# Interface changes in a minibinder against a flavin reductase-like protein

The target is a flavin reductase-like domain-containing protein. Its site combines a largely hydrophobic surface, formed by strands and a neighboring helix, with loops that present aromatic side chains and backbone groups.

Target sequence: MNDDAYRQKQMEAYPLNKLARLLEPGPLVLVTTGHQDNSNIMTMGFHMMVQHDPPLIAFVMGPWDFSHKALVETGTCVIAIPGADLMEKAVDIGNCSGAETDKFKRFNLDPLDAEIVGAPLIKQCLANIECRVVDTQLSEKYNLFVVEAVRAWVNRSRKEQRIFHHKGDGTFSLDGRTIDMKARMTKWKEITA

Starting design, a helical minibinder of 63 residues: MIEYMRREIKRLIELAKGNPILHEFLKKLLEYLEEAVENGDDEALFIINFVLEAVIHSMQWGH

Structure prediction before any mutation:
Amino acid sequence: MNDDAYRQKQMEAYPLNKLARLLEPGPLVLVTTGHQDNSNIMTMGFHMMVQHDPPLIAFVMGPWDFSHKALVETGTCVIAIPGADLMEKAVDIGNCSGAETDKFKRFNLDPLDAEIVGAPLIKQCLANIECRVVDTQLSEKYNLFVVEAVRAWVNRSRKEQRIFHHKGDGTFSLDGRTIDMKARMTKWKEITA
Amino acid sequence: MIEYMRREIKRLIELAKGNPILHEFLKKLLEYLEEAVENGDDEALFIINFVLEAVIHSMQWGH
Repeated sequence: MNDDAYRQKQMEAYPLNKLARLLEPGPLVLVTTGHQDNSNIMTMGFHMMVQHDPPLIAFVMGPWDFSHKALVETGTCVIAIPGADLMEKAVDIGNCSGAETDKFKRFNLDPLDAEIVGAPLIKQCLANIECRVVDTQLSEKYNLFVVEAVRAWVNRSRKEQRIFHHKGDGTFSLDGRTIDMKARMTKWKEITA
Repeated sequence: MIEYMRREIKRLIELAKGNPILHEFLKKLLEYLEEAVENGDDEALFIINFVLEAVIHSMQWGH
């Protein structure tokens, strides 16, 4: 099955006007950059939604990260959200440099061709967000990138659906159960409906 | 807030001595902070603080 057919059968397109719901819970993410044989994966815990529509995400990636060069050159990346079954791999990815290893091969993660950007999706992740860099002033001076989500995919077929969160000290927490409070949230009812 | 940013950038400069590229950036970030303070550039102060917090978060990996 080619990558386009796999995405159409195994993944669900996720609406961009709801993109913030994937990142607002504060997941640890994996960021892919590059293209085909020259791609890398980077672990990232510090990211922020800065606008809902179009959806804009901010994060820092500097030349001290191997992925920085490809991000600057291509202007694109994928933000992938791993489930808890990938926690150990996400930690190990953060401990090594793409300059020294092919992380897809080393960690048995499968790249998929994205629809819009050149950076690969990660097949095993719960979500994959195709992003395009939309600001160069902050990135050139401060290594602060603002990217726009231009396509998003979710994989609801994975057995493990819990995301996980780095607590800042090498410990992690997993999501608990989802509790629906929509009926109790009355001030902004027409926004949340 | 400015004194917090000075203290934390200086602390990170010491921690990053083994990473020359990051070390050089943090020294430049301190220069940007002092320029922003001198010029009263509140927008730059906000941006520098965000970048500082992002670097702090990444450096807590394994510490």

All structures and binding outcomes described here are computed, not measured in a laboratory. Each variant is compared with its parent, the best design so far, and its changes are carried forward only where stated. Changes always refer to the binder.

## The helical face and its edges

Y32L/Q60R alters binder Y32, which lies against target K141 and Y142, and binder Q60, which grazes target G168. The variant is inferior by the score. Both new residues keep the same partners, so the contacts do not explain the loss.

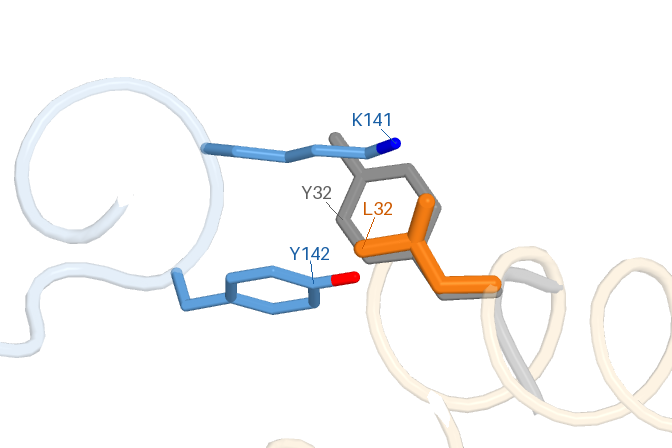
Y32L beside target K141 and Y142, with the old side chain gray, the new one orange and target residues blue. The close-ups each come from a single predicted structure, whose polar contacts are dashed; the text goes by what most predictions agree on, which may be fewer bonds.

Y32L/F50Q repeats the leucine change and replaces binder F50, which sits among target F46, M48, A58, V60 and L144. The predicted loss is large, and the binder cannot be placed reliably. A polar amide probably suits this hydrophobic patch poorly, although F50Q is not tested alone.

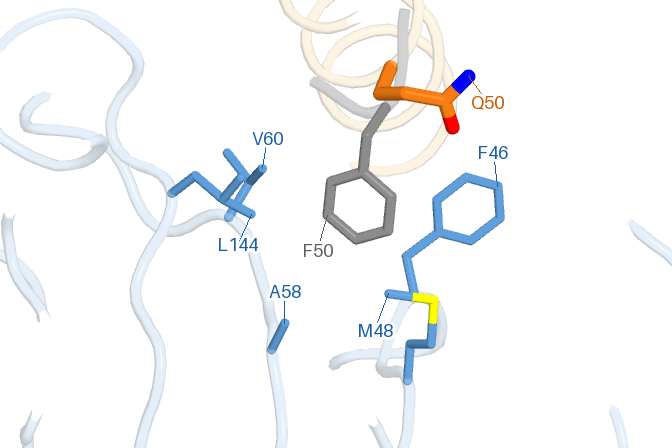
F50Q with target F46, M48, A58, V60 and L144.

N19F/V51F changes a loop residue that brushes target W64 and a helix 3 residue that rests on target V60 and L144. It comes out far behind in the prediction. No dependable binding arrangement emerges, possibly because a ring is too bulky for the space that valine fills.

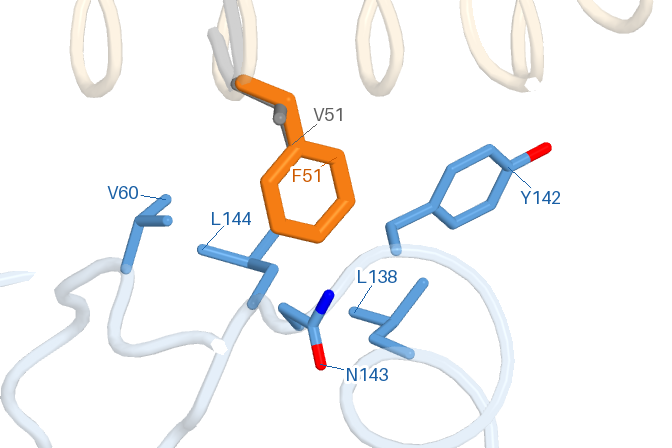
V51F laid onto the parent's pose, with target V60, L138, Y142 and L144.

## The C-terminal tail and helix 3

I21E/H63N replaces binder I21, which contacts target P63 and W64, and the binder's terminal histidine, which has no consistent partner. The pair is computed to be favorable and is carried forward. Binder E21 retains only target P63, while binder N63 lies against target M42, hydrogen-bonds to the T43 backbone and forms a main-chain hydrogen bond with G94. Anchoring of the tail is a plausible cause, but the two changes are not separated.

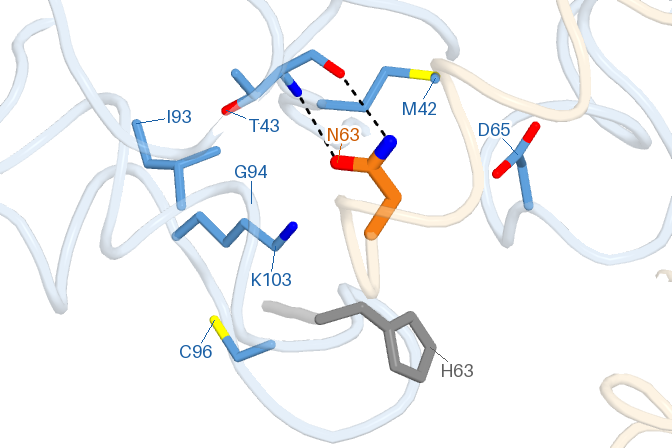
H63N, with the old binder laid onto the new pose, near target M42, T43 and G94.

I47L/F50L/W61F/G62E spans helix 3 and the tail. In the parent, I47 meets target L138 and Y142; F50 meets target F46, M48 and L144; W61 meets target T43, G94 and H166; and G62 shares a backbone hydrogen bond with target G94. The result is a predicted loss. The replacements at 47, 50 and 61 give up target L138, F46 and H166, respectively. Binder E62 adds target N95 and C96 but approaches the like-charged E100. Either thinner packing or repulsion could be responsible.

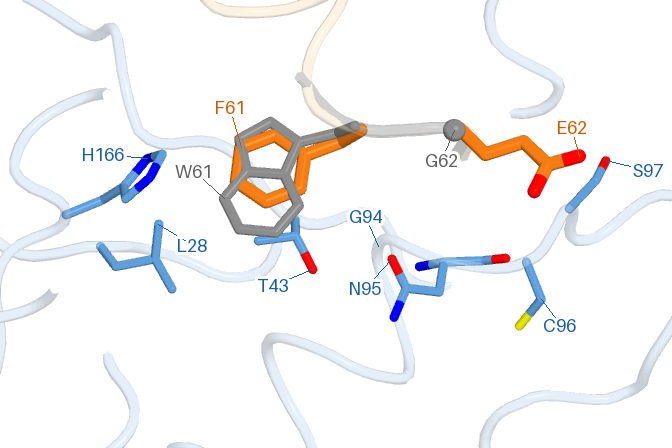
W61F and G62E with target T43, G94, N95, C96 and H166.

V51T changes only the valine that touches target V60, Y142 and L144. The variant is far inferior by the score. Threonine merely skims V60 and Y142, although binder W61 gains target L28, V91 and F172. Since threonine resembles valine in size, the likely cost is a hydroxyl group in nonpolar surroundings.

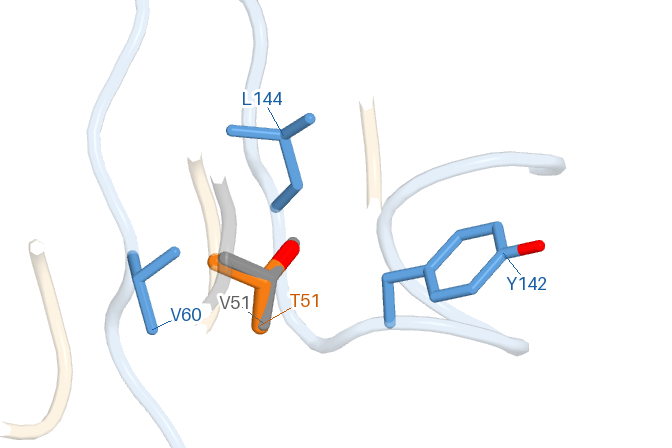
V51T with target V60, Y142 and L144.

G62Q adds a side chain to the glycine whose backbone bonds to target G94. It comes out ahead in the prediction and becomes the parent. Glutamine preserves that bond and rests against target N95 and C96, while binder W61 gains target V91. It probably supplies the packing seen with glutamate without bringing a negative charge near target E100.

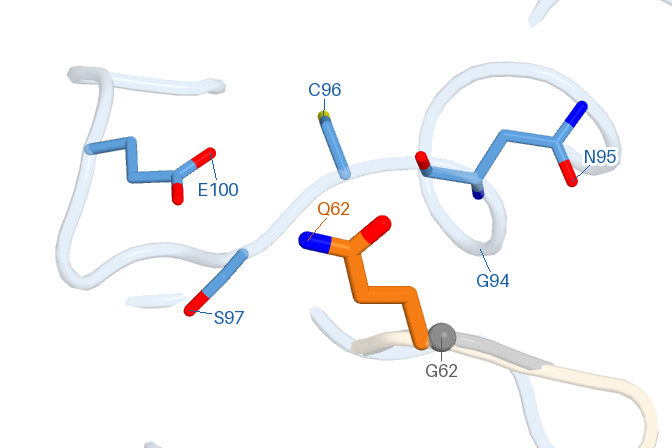
G62Q with target G94, N95, C96 and E100.

## Helices 2 and 3 against the target's aromatic residues

F25H/N49L replaces binder F25, which contacts target W64 and Y142, and binder N49, which has no lasting target contact. The pair is computed to be strongly unfavorable. Histidine keeps both aromatic partners and adds a hydrogen bond to target N143, while leucine remains unengaged. These contacts offer no clear reason for the loss.

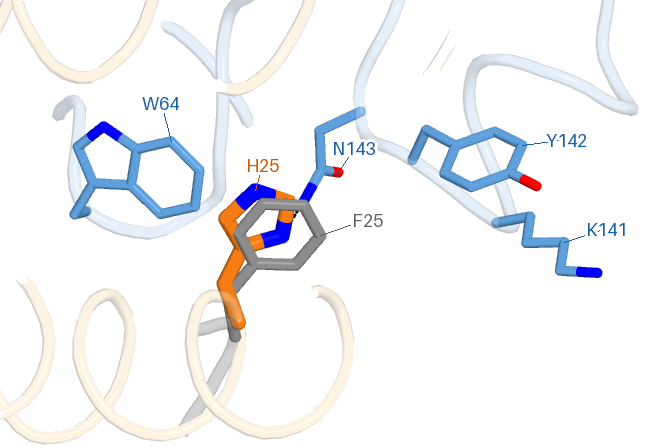
F25H with target W64, Y142 and N143.

E53Y/A54Y enlarges two residues that lie against target F46, with the alanine also touching target V60. A large predicted loss follows. Both tyrosines contact F46, and binder Y54 also bonds to its backbone and touches target F59 and V60. However, binder F50 loses target F46, suggesting that the added bulk disturbs existing packing.

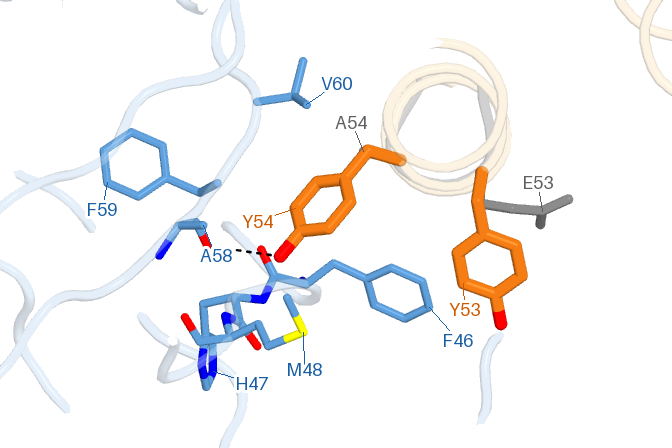
E53Y and A54Y with target F46, F59 and V60.

F25H/L33F/N49L/V55T combines the earlier pair at 25 and 49 with changes to binder L33, which has no regular target partner, and V55, which contacts target W64. The variant is superior by the score, and all four changes are kept. Binder H25 touches target W64 and bonds to N143, binder T55 grazes target V60, and binder S58 gains a hydrogen bond to target W64. Binder F33 and L49 make no persistent target contact.

Because F25H/N49L alone is unfavorable in the same parent, the reversal depends on L33F, V55T or both. They may adjust how the helices settle around target W64.

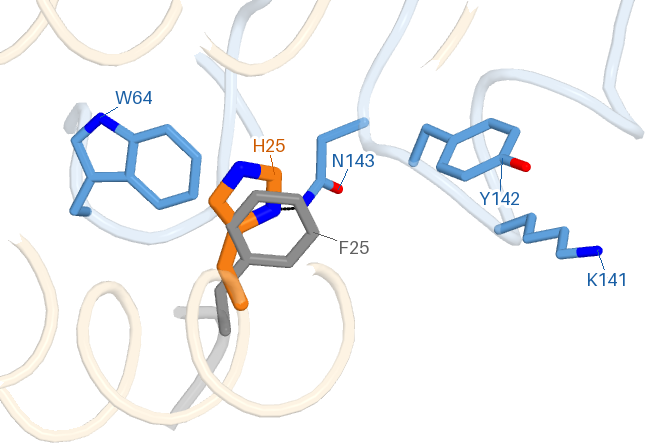
F25H in the four-change variant, with target W64, Y142 and N143.

F50A removes the ring lodged among target F46, M48, A58 and L144. It falls far behind in the prediction. Alanine holds none of these partners, and binder V51 and E53 lose target V60 and F46, respectively. The ring appears both to fill the patch and to seat the surrounding helix.

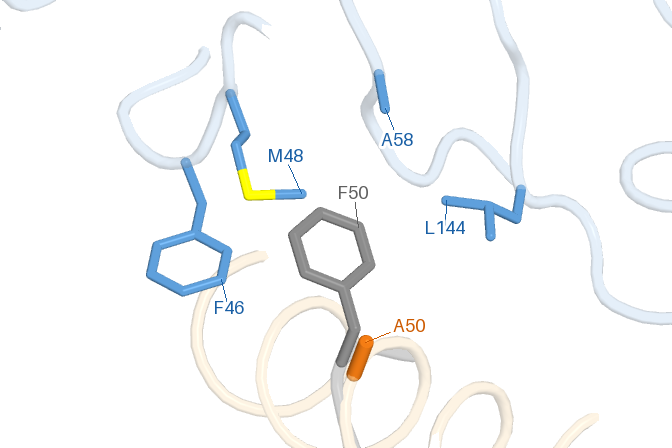
F50A with target F46, M48, A58 and L144.

L29V shortens a helix 2 residue that leans on target Y142. The change is computed to be unfavorable. Valine makes no stable target contact, probably because it lacks leucine's reach.

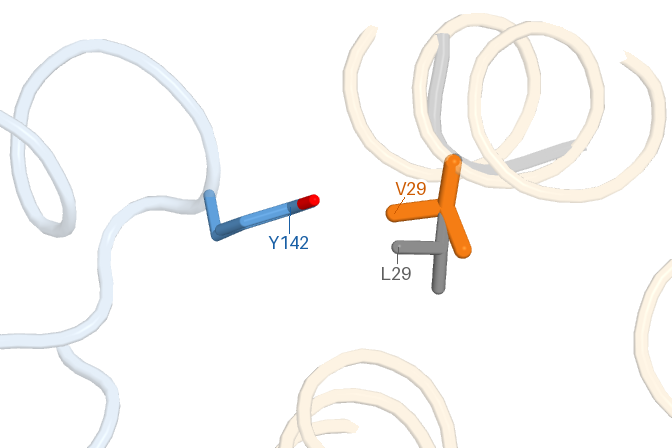
L29V with target Y142.

## The terminal residue and the hydrophobic center

N63H restores the original histidine in place of an asparagine that touches target M42 and bonds to the backbones of T43, G94 and C96. The variant is inferior by the score. Histidine contacts target M42 and D65 and trades those bonds for a main-chain bond to F66. Binder E21 and W61 gain target W64 and H166, respectively, without offsetting the change. This isolated reversal supports the inference that asparagine helps anchor the tail.

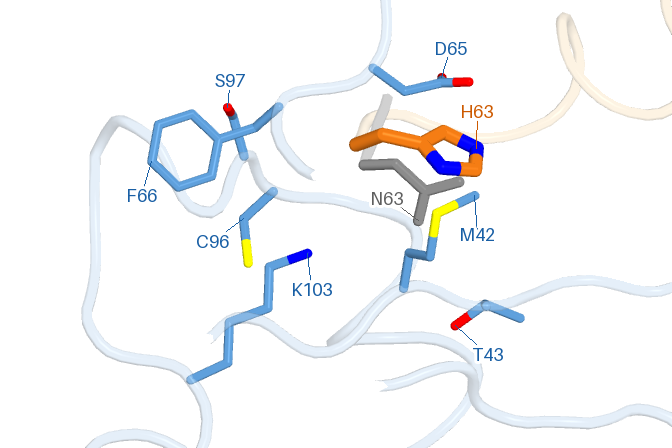
N63H with target M42, T43, D65, F66 and C96.

L22F/Y32R/I47V/F50Y alters both interface helices. In the parent, L22 touches target W64, Y32 touches target K141 and Y142, I47 touches target L138 and Y142, and F50 occupies its hydrophobic patch. The predicted loss is large. Most contacts persist, but binder Y50 exchanges target A58 for V60, and binder L29 loses target Y142. Binder R32 bonds to the backbone of target K141 while nearing its positive charge. Repulsion or a poorly accommodated tyrosine hydroxyl may contribute.

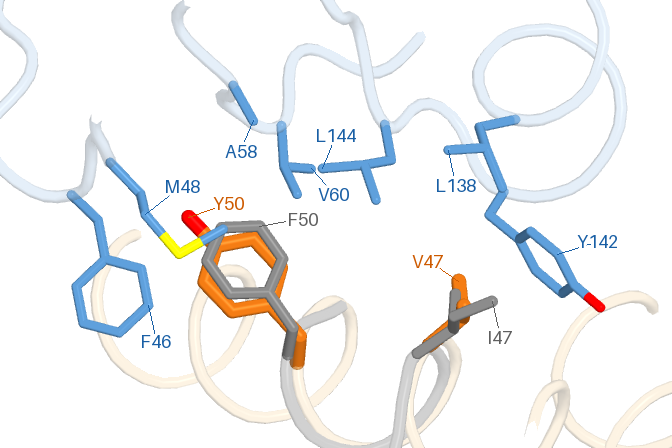
F50Y and I47V with target F46, M48, V60, L138, Y142 and L144.

I48L/E53W changes residues that rest on target Y142 and F46, respectively. The pair is computed to be highly unfavorable, and the binder's placement becomes uncertain. Crowding by tryptophan near F46 would be consistent with E53Y/A54Y, but neither variant isolates position 53.

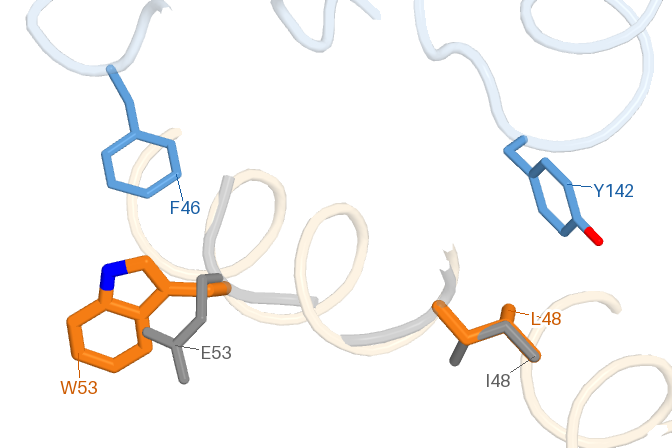
I48L and E53W with target F46 and Y142.

L29V/F50L/T55A/S58Q replaces the leucine on target Y142, the ring in the hydrophobic patch, the threonine near target V60 and the serine bonded to target W64. It comes out far behind in the prediction. Binder V29 disengages, L50 only brushes target L144, and binder E21, Y32 and E53 also lose contacts. Meanwhile, binder A55 meets target W64, Q58 touches target M44 and bonds to the T43 and G45 backbones, and binder N63 gains bonds to target N40 and K103. The added hydrogen bonds apparently cannot replace the lost packing.

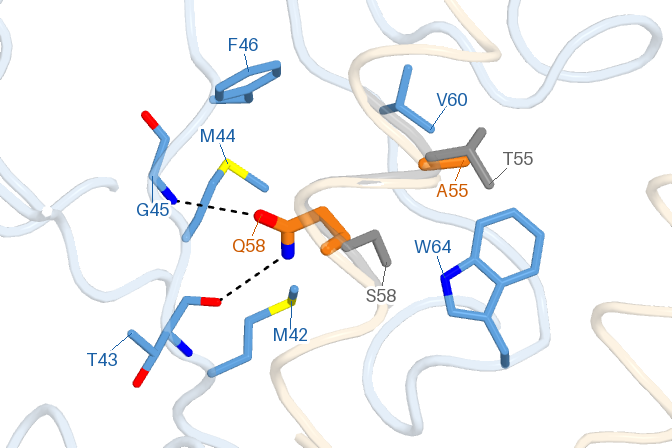
S58Q and T55A with target T43, M44, G45, V60 and W64.

## The complete interface

The best design carries I21E/F25H/L33F/N49L/V55T/G62Q/H63N. It is far superior to the start by the score, and its interface is predicted with confidence.

Final sequence: MIEYMRREIKRLIELAKGNPELHEHLKKLLEYFEEAVENGDDEALFIILFVLEATIHSMQWQN

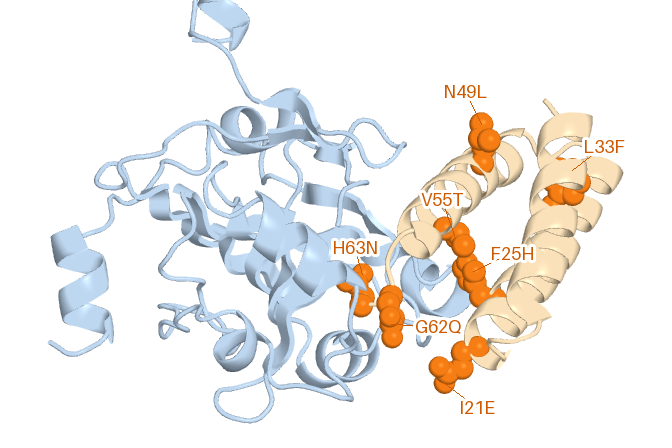
The final complex, with the target pale blue, the binder pale orange and side chains that differ from the start as orange spheres.

The predictions favor a closely fitted hydrophobic center, with phenylalanine at binder position 50 against target F46, M48, A58 and L144, and a small nonpolar valine at 51 against target V60, Y142 and L144. Binder position 29 benefits from leucine's reach to target Y142, which binder Y32, I47 and I48 also surround. Binder L22, H25 and S58 engage target W64, although histidine at 25 is favored only in the combination that includes F33 and T55. In the tail, the preferred design retains W61 and places neutral amides at 62 and 63 along the target backbone around T43 and G94.

The predictions disfavor removing the ring at 50, adding polarity at 51 and shortening 29. Less directly, combined changes argue against bulky aromatics at 51, 53 and 54, like charges near target E100 or K141, and hydrogen bonds gained at the expense of central packing.